The target is calmodulin from a Prymnesiophyceae alga: MGDEQLTEEQIAEFKEAFSLFDKDGDGTITTKELGTVMRSLGQNPTEAELQDMINEVDADGNGTIDFPEFCTLMARKMKDTDSEEELKEAFRVFDKDGNGFISAAELRHIMTNLGEKLTDEEVDEMLREADIDGDGQINYEEFVKVMMAK

The starting design is a 78-residue minibinder: SERERRIRRLERRHRRAVREALRYYLRKYFIEAARILLGPGSEEEKERRVEEVFRKYRSLFMLEHMMLEALFIVRIRR

Backbone model:
């Protein structure tokens, strides 16, 4: 209840941002409207990608995003319960040799593909912080600290 | 100018927000993928499920990123 409060100022900003998508003002965002905004920002999503995006937040199954769903997504970080130790355990699964390192190329591939080309600078910065030796192997305990940064 | 300083501040805030969103969805991906790989199932089924988890979080990141871009536009216009 109290952990998920958005201020009135945040709600007003979110409503104005929502209006950029909701061209006809009917209170919902369709795949068509989402695609229009993304293309205006230099993206070229497929119809399947647009549908996947809406499906991930469409709790009612009506094929659109309404304003409460928009706000929920924007507030997602309010109850992040993942721990540093849980992330370390996950990285151990990807550490094929059991030596505490993960291939920088493999990690970059995952991060770049998830984060789109528009975030390539951020991916590069995050990997630079973790690649102590510059040898193409990432100390994942240090990378966990980058991933958990406050 | 003051306007240029404000715009640069908003740009830094925006980049920080996008980085934070990327970190969030990457953490979720790595943790869920590891759970699948450690759990039951054939290698083929695990690989398929890991790919599904990747697409899920990529979709959520793409959506949040676009919402953050919209917020940035709103803030710049003020």

The binder's two helices lie against both lobes of calmodulin, the first mainly against the C-terminal lobe and the second mainly against the N-terminal lobe. The site combines methionine-rich hydrophobic surfaces with a largely acidic border. Nothing here has been assayed: the structures and all effects on binding are computed predictions. Each trial mutates the best design so far, called the incumbent, and is compared with it.

## Trial 1: Position 62

The mutation puts lysine in place of Met62, which rests against target Met53. Relative to the starting design, it seems to leave predicted complex formation unaffected. Lys62 keeps that contact and forms salt bridges with target Glu49 and Glu116, but binder Arg58 loses its own bridge to Glu116, so the changes may cancel. Met62 stays.

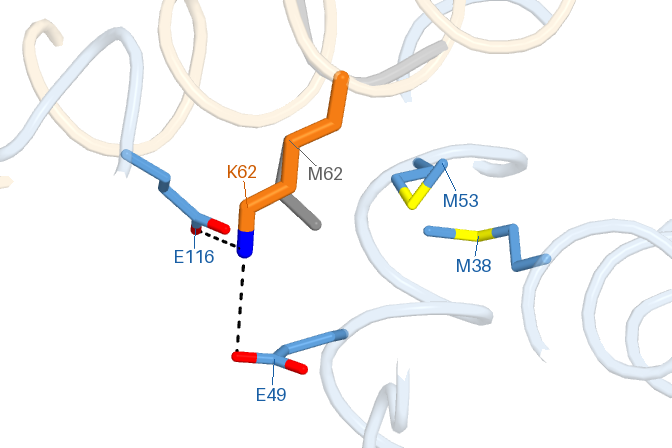
Lysine in place of Met62, with the old side chain gray, the new one orange, and target Met38, Glu49, Met53 and Glu116 blue. Here and below, any dashes link polar atoms that lie close in one sampled model; the text goes by what most predictions agree on, which may be fewer bonds.

## Trial 2: Position 23

Valine goes in place of Arg23, a first-helix residue lying against target Met126 and Met147. After this mutation, the binder is expected to roughly match the incumbent in affinity. Valine touches both methionines, which suggests that this patch has little need of a positive charge. The mutation is not kept.

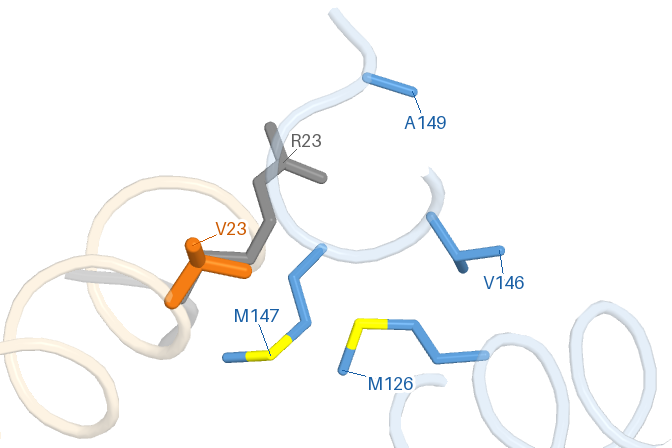
Valine in place of Arg23, beside target Met126, Val146 and Met147.

## Trial 3: Position 78

Lysine stands in place of Arg78, the binder's last residue, which pairs with target Glu13 and Glu16. The variant shows essentially unchanged binding in the prediction. Lysine packs less against Glu13 but keeps both salt bridges, so either cation appears to serve. Arg78 remains.

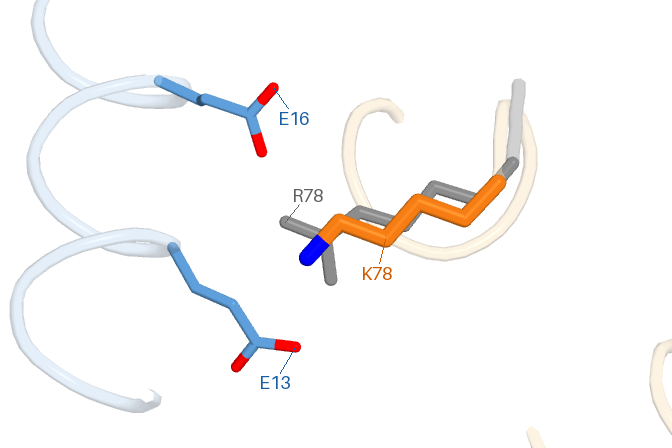
Lysine in place of Arg78, beside target Glu13 and Glu16.

## Trial 4: Position 23

Consider phenylalanine in place of Arg23, the neighbor of target Met126 and Met147. It is predicted to help binding. The ring keeps both contacts and adds target Phe143, while binder Leu22 gains packing against target Leu114 and Met126. An aromatic group probably fills this hydrophobic pocket better than charged arginine or small valine, outweighing the loss of binder Arg19's salt bridges to target Glu122 and Glu125. The Phe23 variant becomes the incumbent.

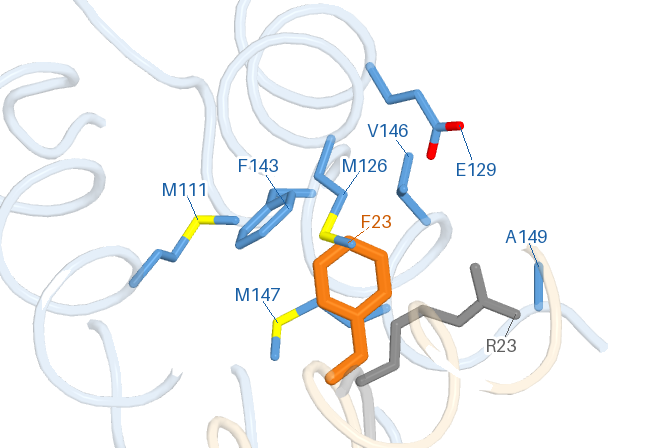
Phenylalanine in place of Arg23, among target Met126, Phe143 and Met147.

## Trial 5: Positions 22 and 23

This trial combines threonine in place of Leu22 with glutamine in place of Phe23. The leucine touches target Leu114 and Met126, and the ring touches target Met126, Phe143 and Met147. The variant's modelled engagement with calmodulin likely fades. Thr22 meets target Leu118 instead, while Gln23 keeps target Met147 and hydrogen-bonds to the backbone of target Val146 and Ala149. These bonds apparently do not repay the lost hydrophobic packing, though neither mutation can be blamed alone. Both are dropped.

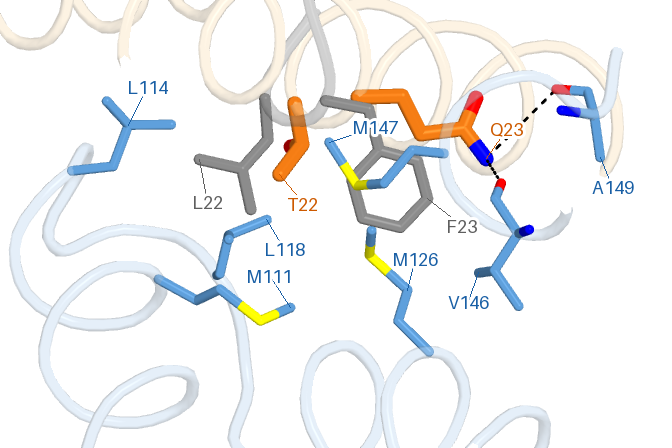
Threonine in place of Leu22 and glutamine in place of Phe23, near target Leu114, Leu118, Met126 and Met147.

## Trial 6: Position 64

Lysine in place of Glu64 reverses the charge of a residue that touches target Leu73 and forms a salt bridge with target Arg76. Relative to the incumbent, the mutation is predicted to disfavor complex formation. Lys64 reaches target Met78 and the backbone of target Leu73, but the bridge is gone, and binder Tyr24 also loses contact with Arg76. Although calmodulin is acidic overall, this basic spot seems to prefer an acidic partner. Glu64 stays.

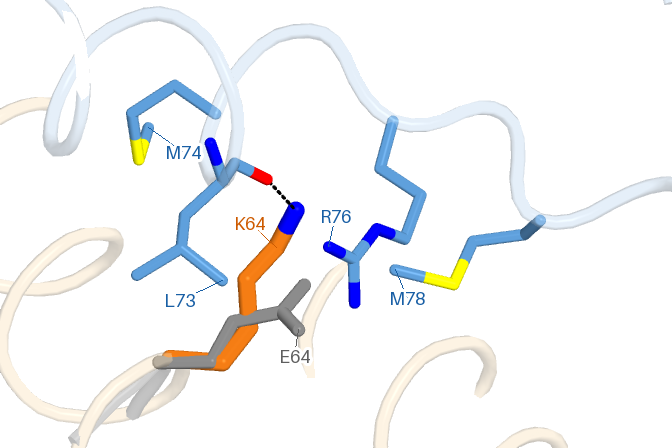
Lysine in place of Glu64, beside target Leu73, Arg76 and Met78.

## Trial 7: Position 68

Histidine goes in place of Leu68, which leans on target Met74. With this mutation, predicted affinity is about level with the incumbent's. Histidine meets the same methionine, suggesting that the contact tolerates a more polar side chain. Leu68 is retained.

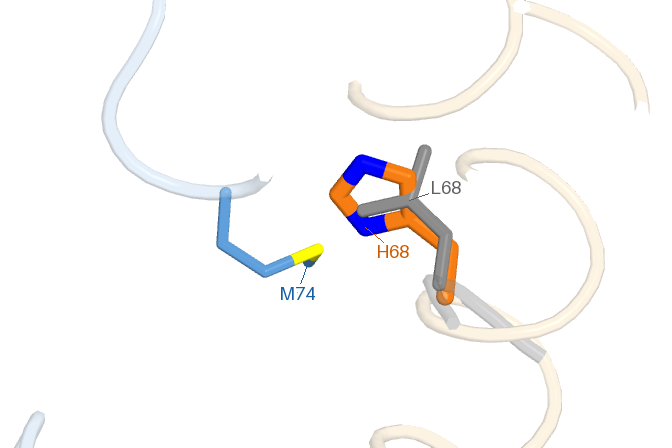
Histidine in place of Leu68, beside target Met74.

## Trial 8: Positions 34 and 59

Tyrosine in place of Ala34 comes together with lysine in place of Ser59. The alanine sits against target Ala90 and Val93, and the serine against target Asp52 and Met53. The variant shows poorer computed binding. Tyr34 extends to target Glu86 and Glu89, and Lys59 forms a salt bridge with target Asp52. However, binder Leu37 loses target Val93 and Phe94, and binder Tyr29 loses target Ile110. The bulky new ring may wedge the first helix away, although its effect cannot be separated from the lysine's. Neither is kept.

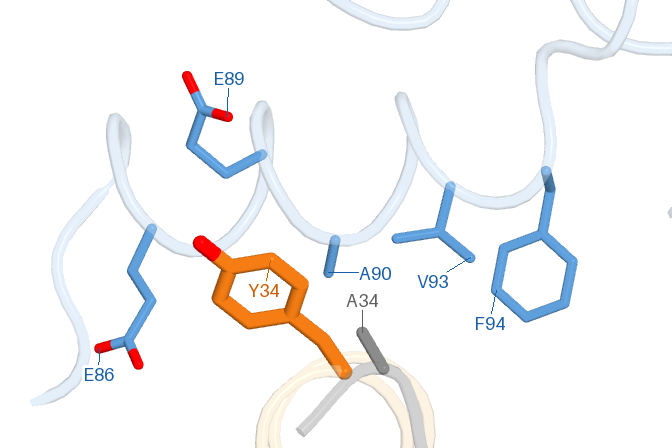
Tyrosine in place of Ala34, near target Glu86, Glu89, Ala90 and Val93.

## Trial 9: Position 58

Take asparagine in place of Arg58, which in the incumbent lies against target Leu114. It hurts predicted binding. Asparagine still touches that leucine, which loses binder Phe61 as a neighbor and gains binder Leu26. These contacts do not explain the result. Arg58 stays.

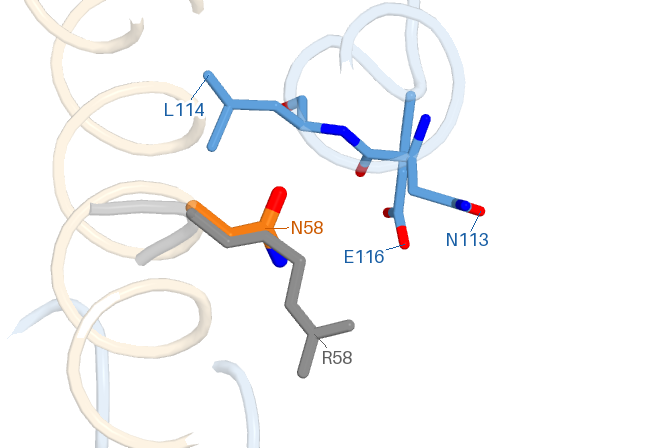
Asparagine in place of Arg58, near target Asn113, Leu114 and Glu116.

## Trial 10: Positions 62 and 71

The mutations are phenylalanine in place of Met62, which touches target Glu49, Met53 and Lys117, and valine in place of Leu71, which touches target Glu13 and Phe14. The variant's modelled engagement likely remains steady. Phe62 exchanges target Glu49 for Met38 and Pro45, while the shorter Val71 loses target Phe14. The mutations may each be harmless or may offset one another. The incumbent stands.

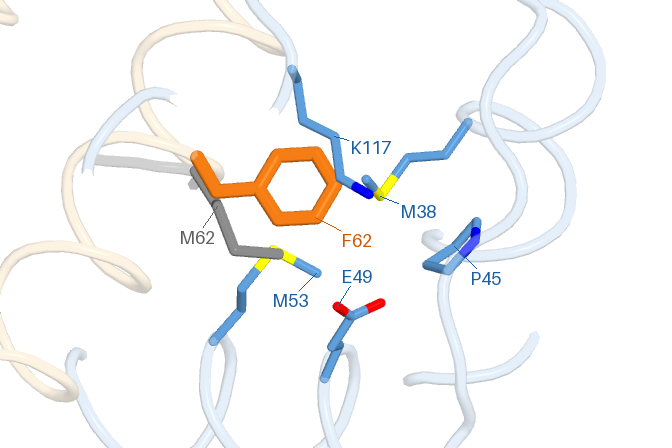
Phenylalanine in place of Met62, among target Met38, Pro45, Met53 and Lys117.

## Trial 11: Position 56

Glycine in place of Lys56 removes a binder side chain that rests against target Glu56. Compared with the incumbent, this seems to leave predicted complex formation unaffected. Glycine only grazes the glutamate, so the original contact probably contributes little. The mutation is not carried forward.

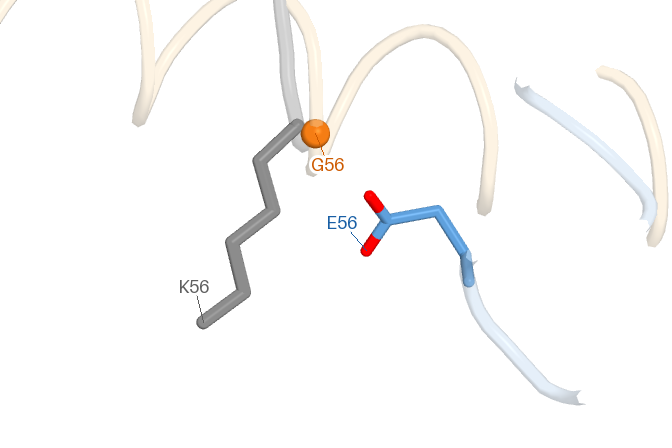
Glycine in place of binder Lys56, beside target Glu56.

## Trial 12: Positions 22 and 73

Proline goes in place of Leu22, which contacts target Leu114 and Met126, and valine in place of Ile73, which contacts target Leu20. After these mutations, the binder is expected to lose affinity relative to the incumbent. Val73 keeps its partner, whereas Pro22 touches only target Leu118. Proline lacks the backbone hydrogen-bond donor that a helix uses, making it the likelier cause, though the trial does not isolate it. Both mutations are dropped.

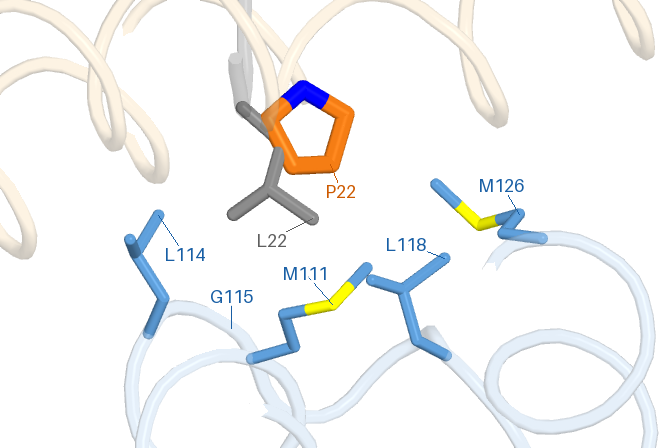
Proline in place of Leu22, near target Leu114, Leu118 and Met126.

## Trial 13: Position 25

Glutamate stands in place of Tyr25, which lies against target Arg76. The variant shows about the same computed binding. Glu25 forms a salt bridge with that arginine, apparently an even trade for the tyrosine's packing. Tyr25 remains.

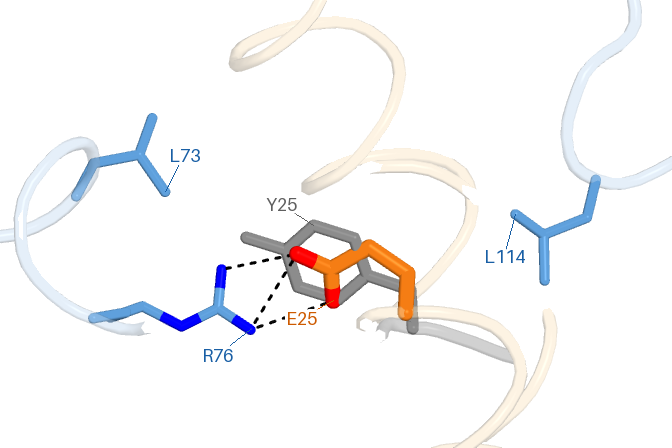
Glutamate in place of Tyr25, near target Leu73, Arg76 and Leu114.

## Trial 14: Positions 33 and 67

Consider serine in place of Ala33 together with phenylalanine in place of Met67. The alanine just brushes target Phe94, while the methionine sits among target Ile65, Phe70, Leu73 and Met74. The pair is predicted to help binding. Ser33 makes the same glancing contact, whereas Phe67 keeps the methionine's partners and adds target Phe21 and Ile29. Fuller occupation of this N-terminal lobe pocket is a plausible reason, but neither mutation is tested alone. Both pass into the new incumbent.

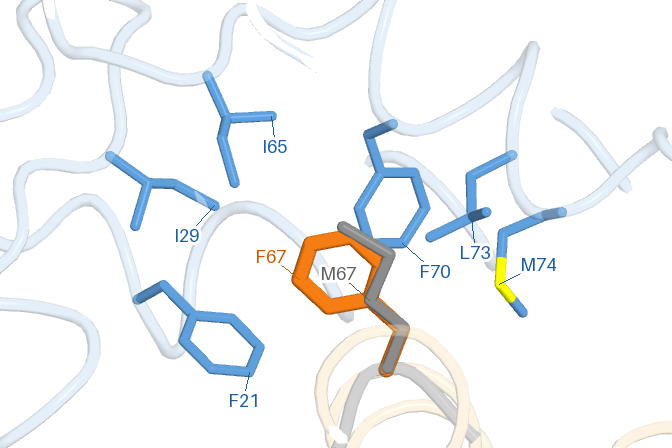
Phenylalanine in place of Met67, among target Phe21, Ile29, Ile65, Phe70, Leu73 and Met74.

## Trial 15: Position 27

Isoleucine goes in place of Arg27. The arginine forms a salt bridge with target Asp80, lies along target Leu87, Met147 and Met148, and hydrogen-bonds to the backbone of Met147. The variant's engagement is predicted to fade sharply. Ile27 keeps the hydrophobic contacts and adds target Met78, but makes neither polar interaction. Salt bridges from binder Lys28 to target Asp80 and from binder Glu20 to target Arg76 also disappear. Arginine probably anchors a polar network that extra packing cannot replace, and it stays.

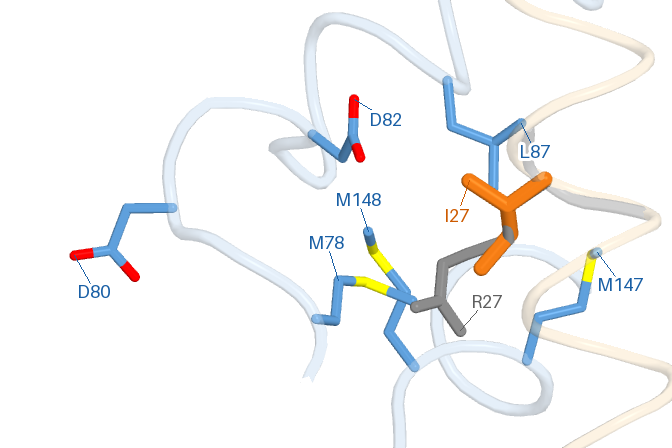
Isoleucine in place of Arg27, near target Asp80, Asp82, Leu87, Met147 and Met148.

## Trial 16: Position 54

The mutation puts methionine in place of Phe54, which rests on target Asn113 and Leu114. Relative to the incumbent, it is predicted to favor complex formation. Met54 keeps both neighbors and reaches target Ile110. Nearby, binder Tyr25 and Leu26 gain contact with target Leu114, although binder Phe61 loses it. A flexible side chain may follow this surface better than a rigid ring and let the first helix settle against it. Met54 is kept.

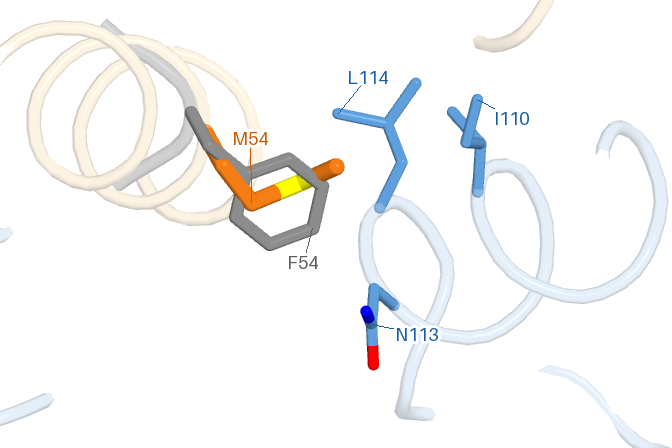
Methionine in place of Phe54, beside target Ile110, Asn113 and Leu114.

## What calmodulin wants from a binder

The best design overall is: SERERRIRRLERRHRRAVREALFYYLRKYFIESARILLGPGSEEEKERRVEEVMRKYRSLFMLEHMFLEALFIVRIRR

It carries Phe23, Ser33, Met54 and Phe67. Its predicted binding is far better than the starting design's, and its interface is modelled with confidence.

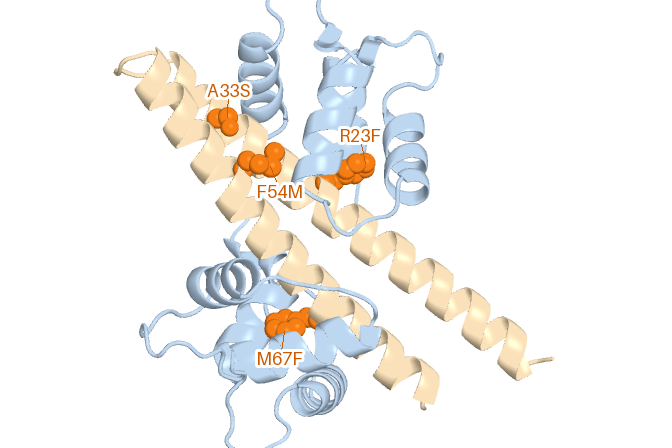
The whole final complex, with calmodulin pale blue, the binder pale orange and the side chains that differ from the start as orange spheres.

The predictions favor an aromatic anchor in each lobe. Binder Phe23 sits among target Met126, Phe143 and Met147, and binder Phe67, tested only alongside Ser33, occupies the pocket lined by target Phe21, Ile29 and Phe70. They also favor flexible methionine at binder position 54, against target Ile110 and Leu114.

Charge is best matched locally, with binder Arg27 facing target Asp80 and Asp82, and binder Glu64 facing target Arg76. Arginine is also preferred to asparagine at binder position 58, for unclear reasons. Paired mutations suggest, less firmly, keeping a helix-forming hydrophobic residue at position 22 and a small one at 34. Binder positions 25, 56, 62, 68, 71 and 78 tolerate the mutations tried, without clear gain.

Above all, the predictions argue against trading binder Arg27 for a purely hydrophobic side chain such as isoleucine. They also disfavor reversing the charge at 64 and, more tentatively, placing polar residues at 22 and 23, proline at 22 or a bulky ring at 34.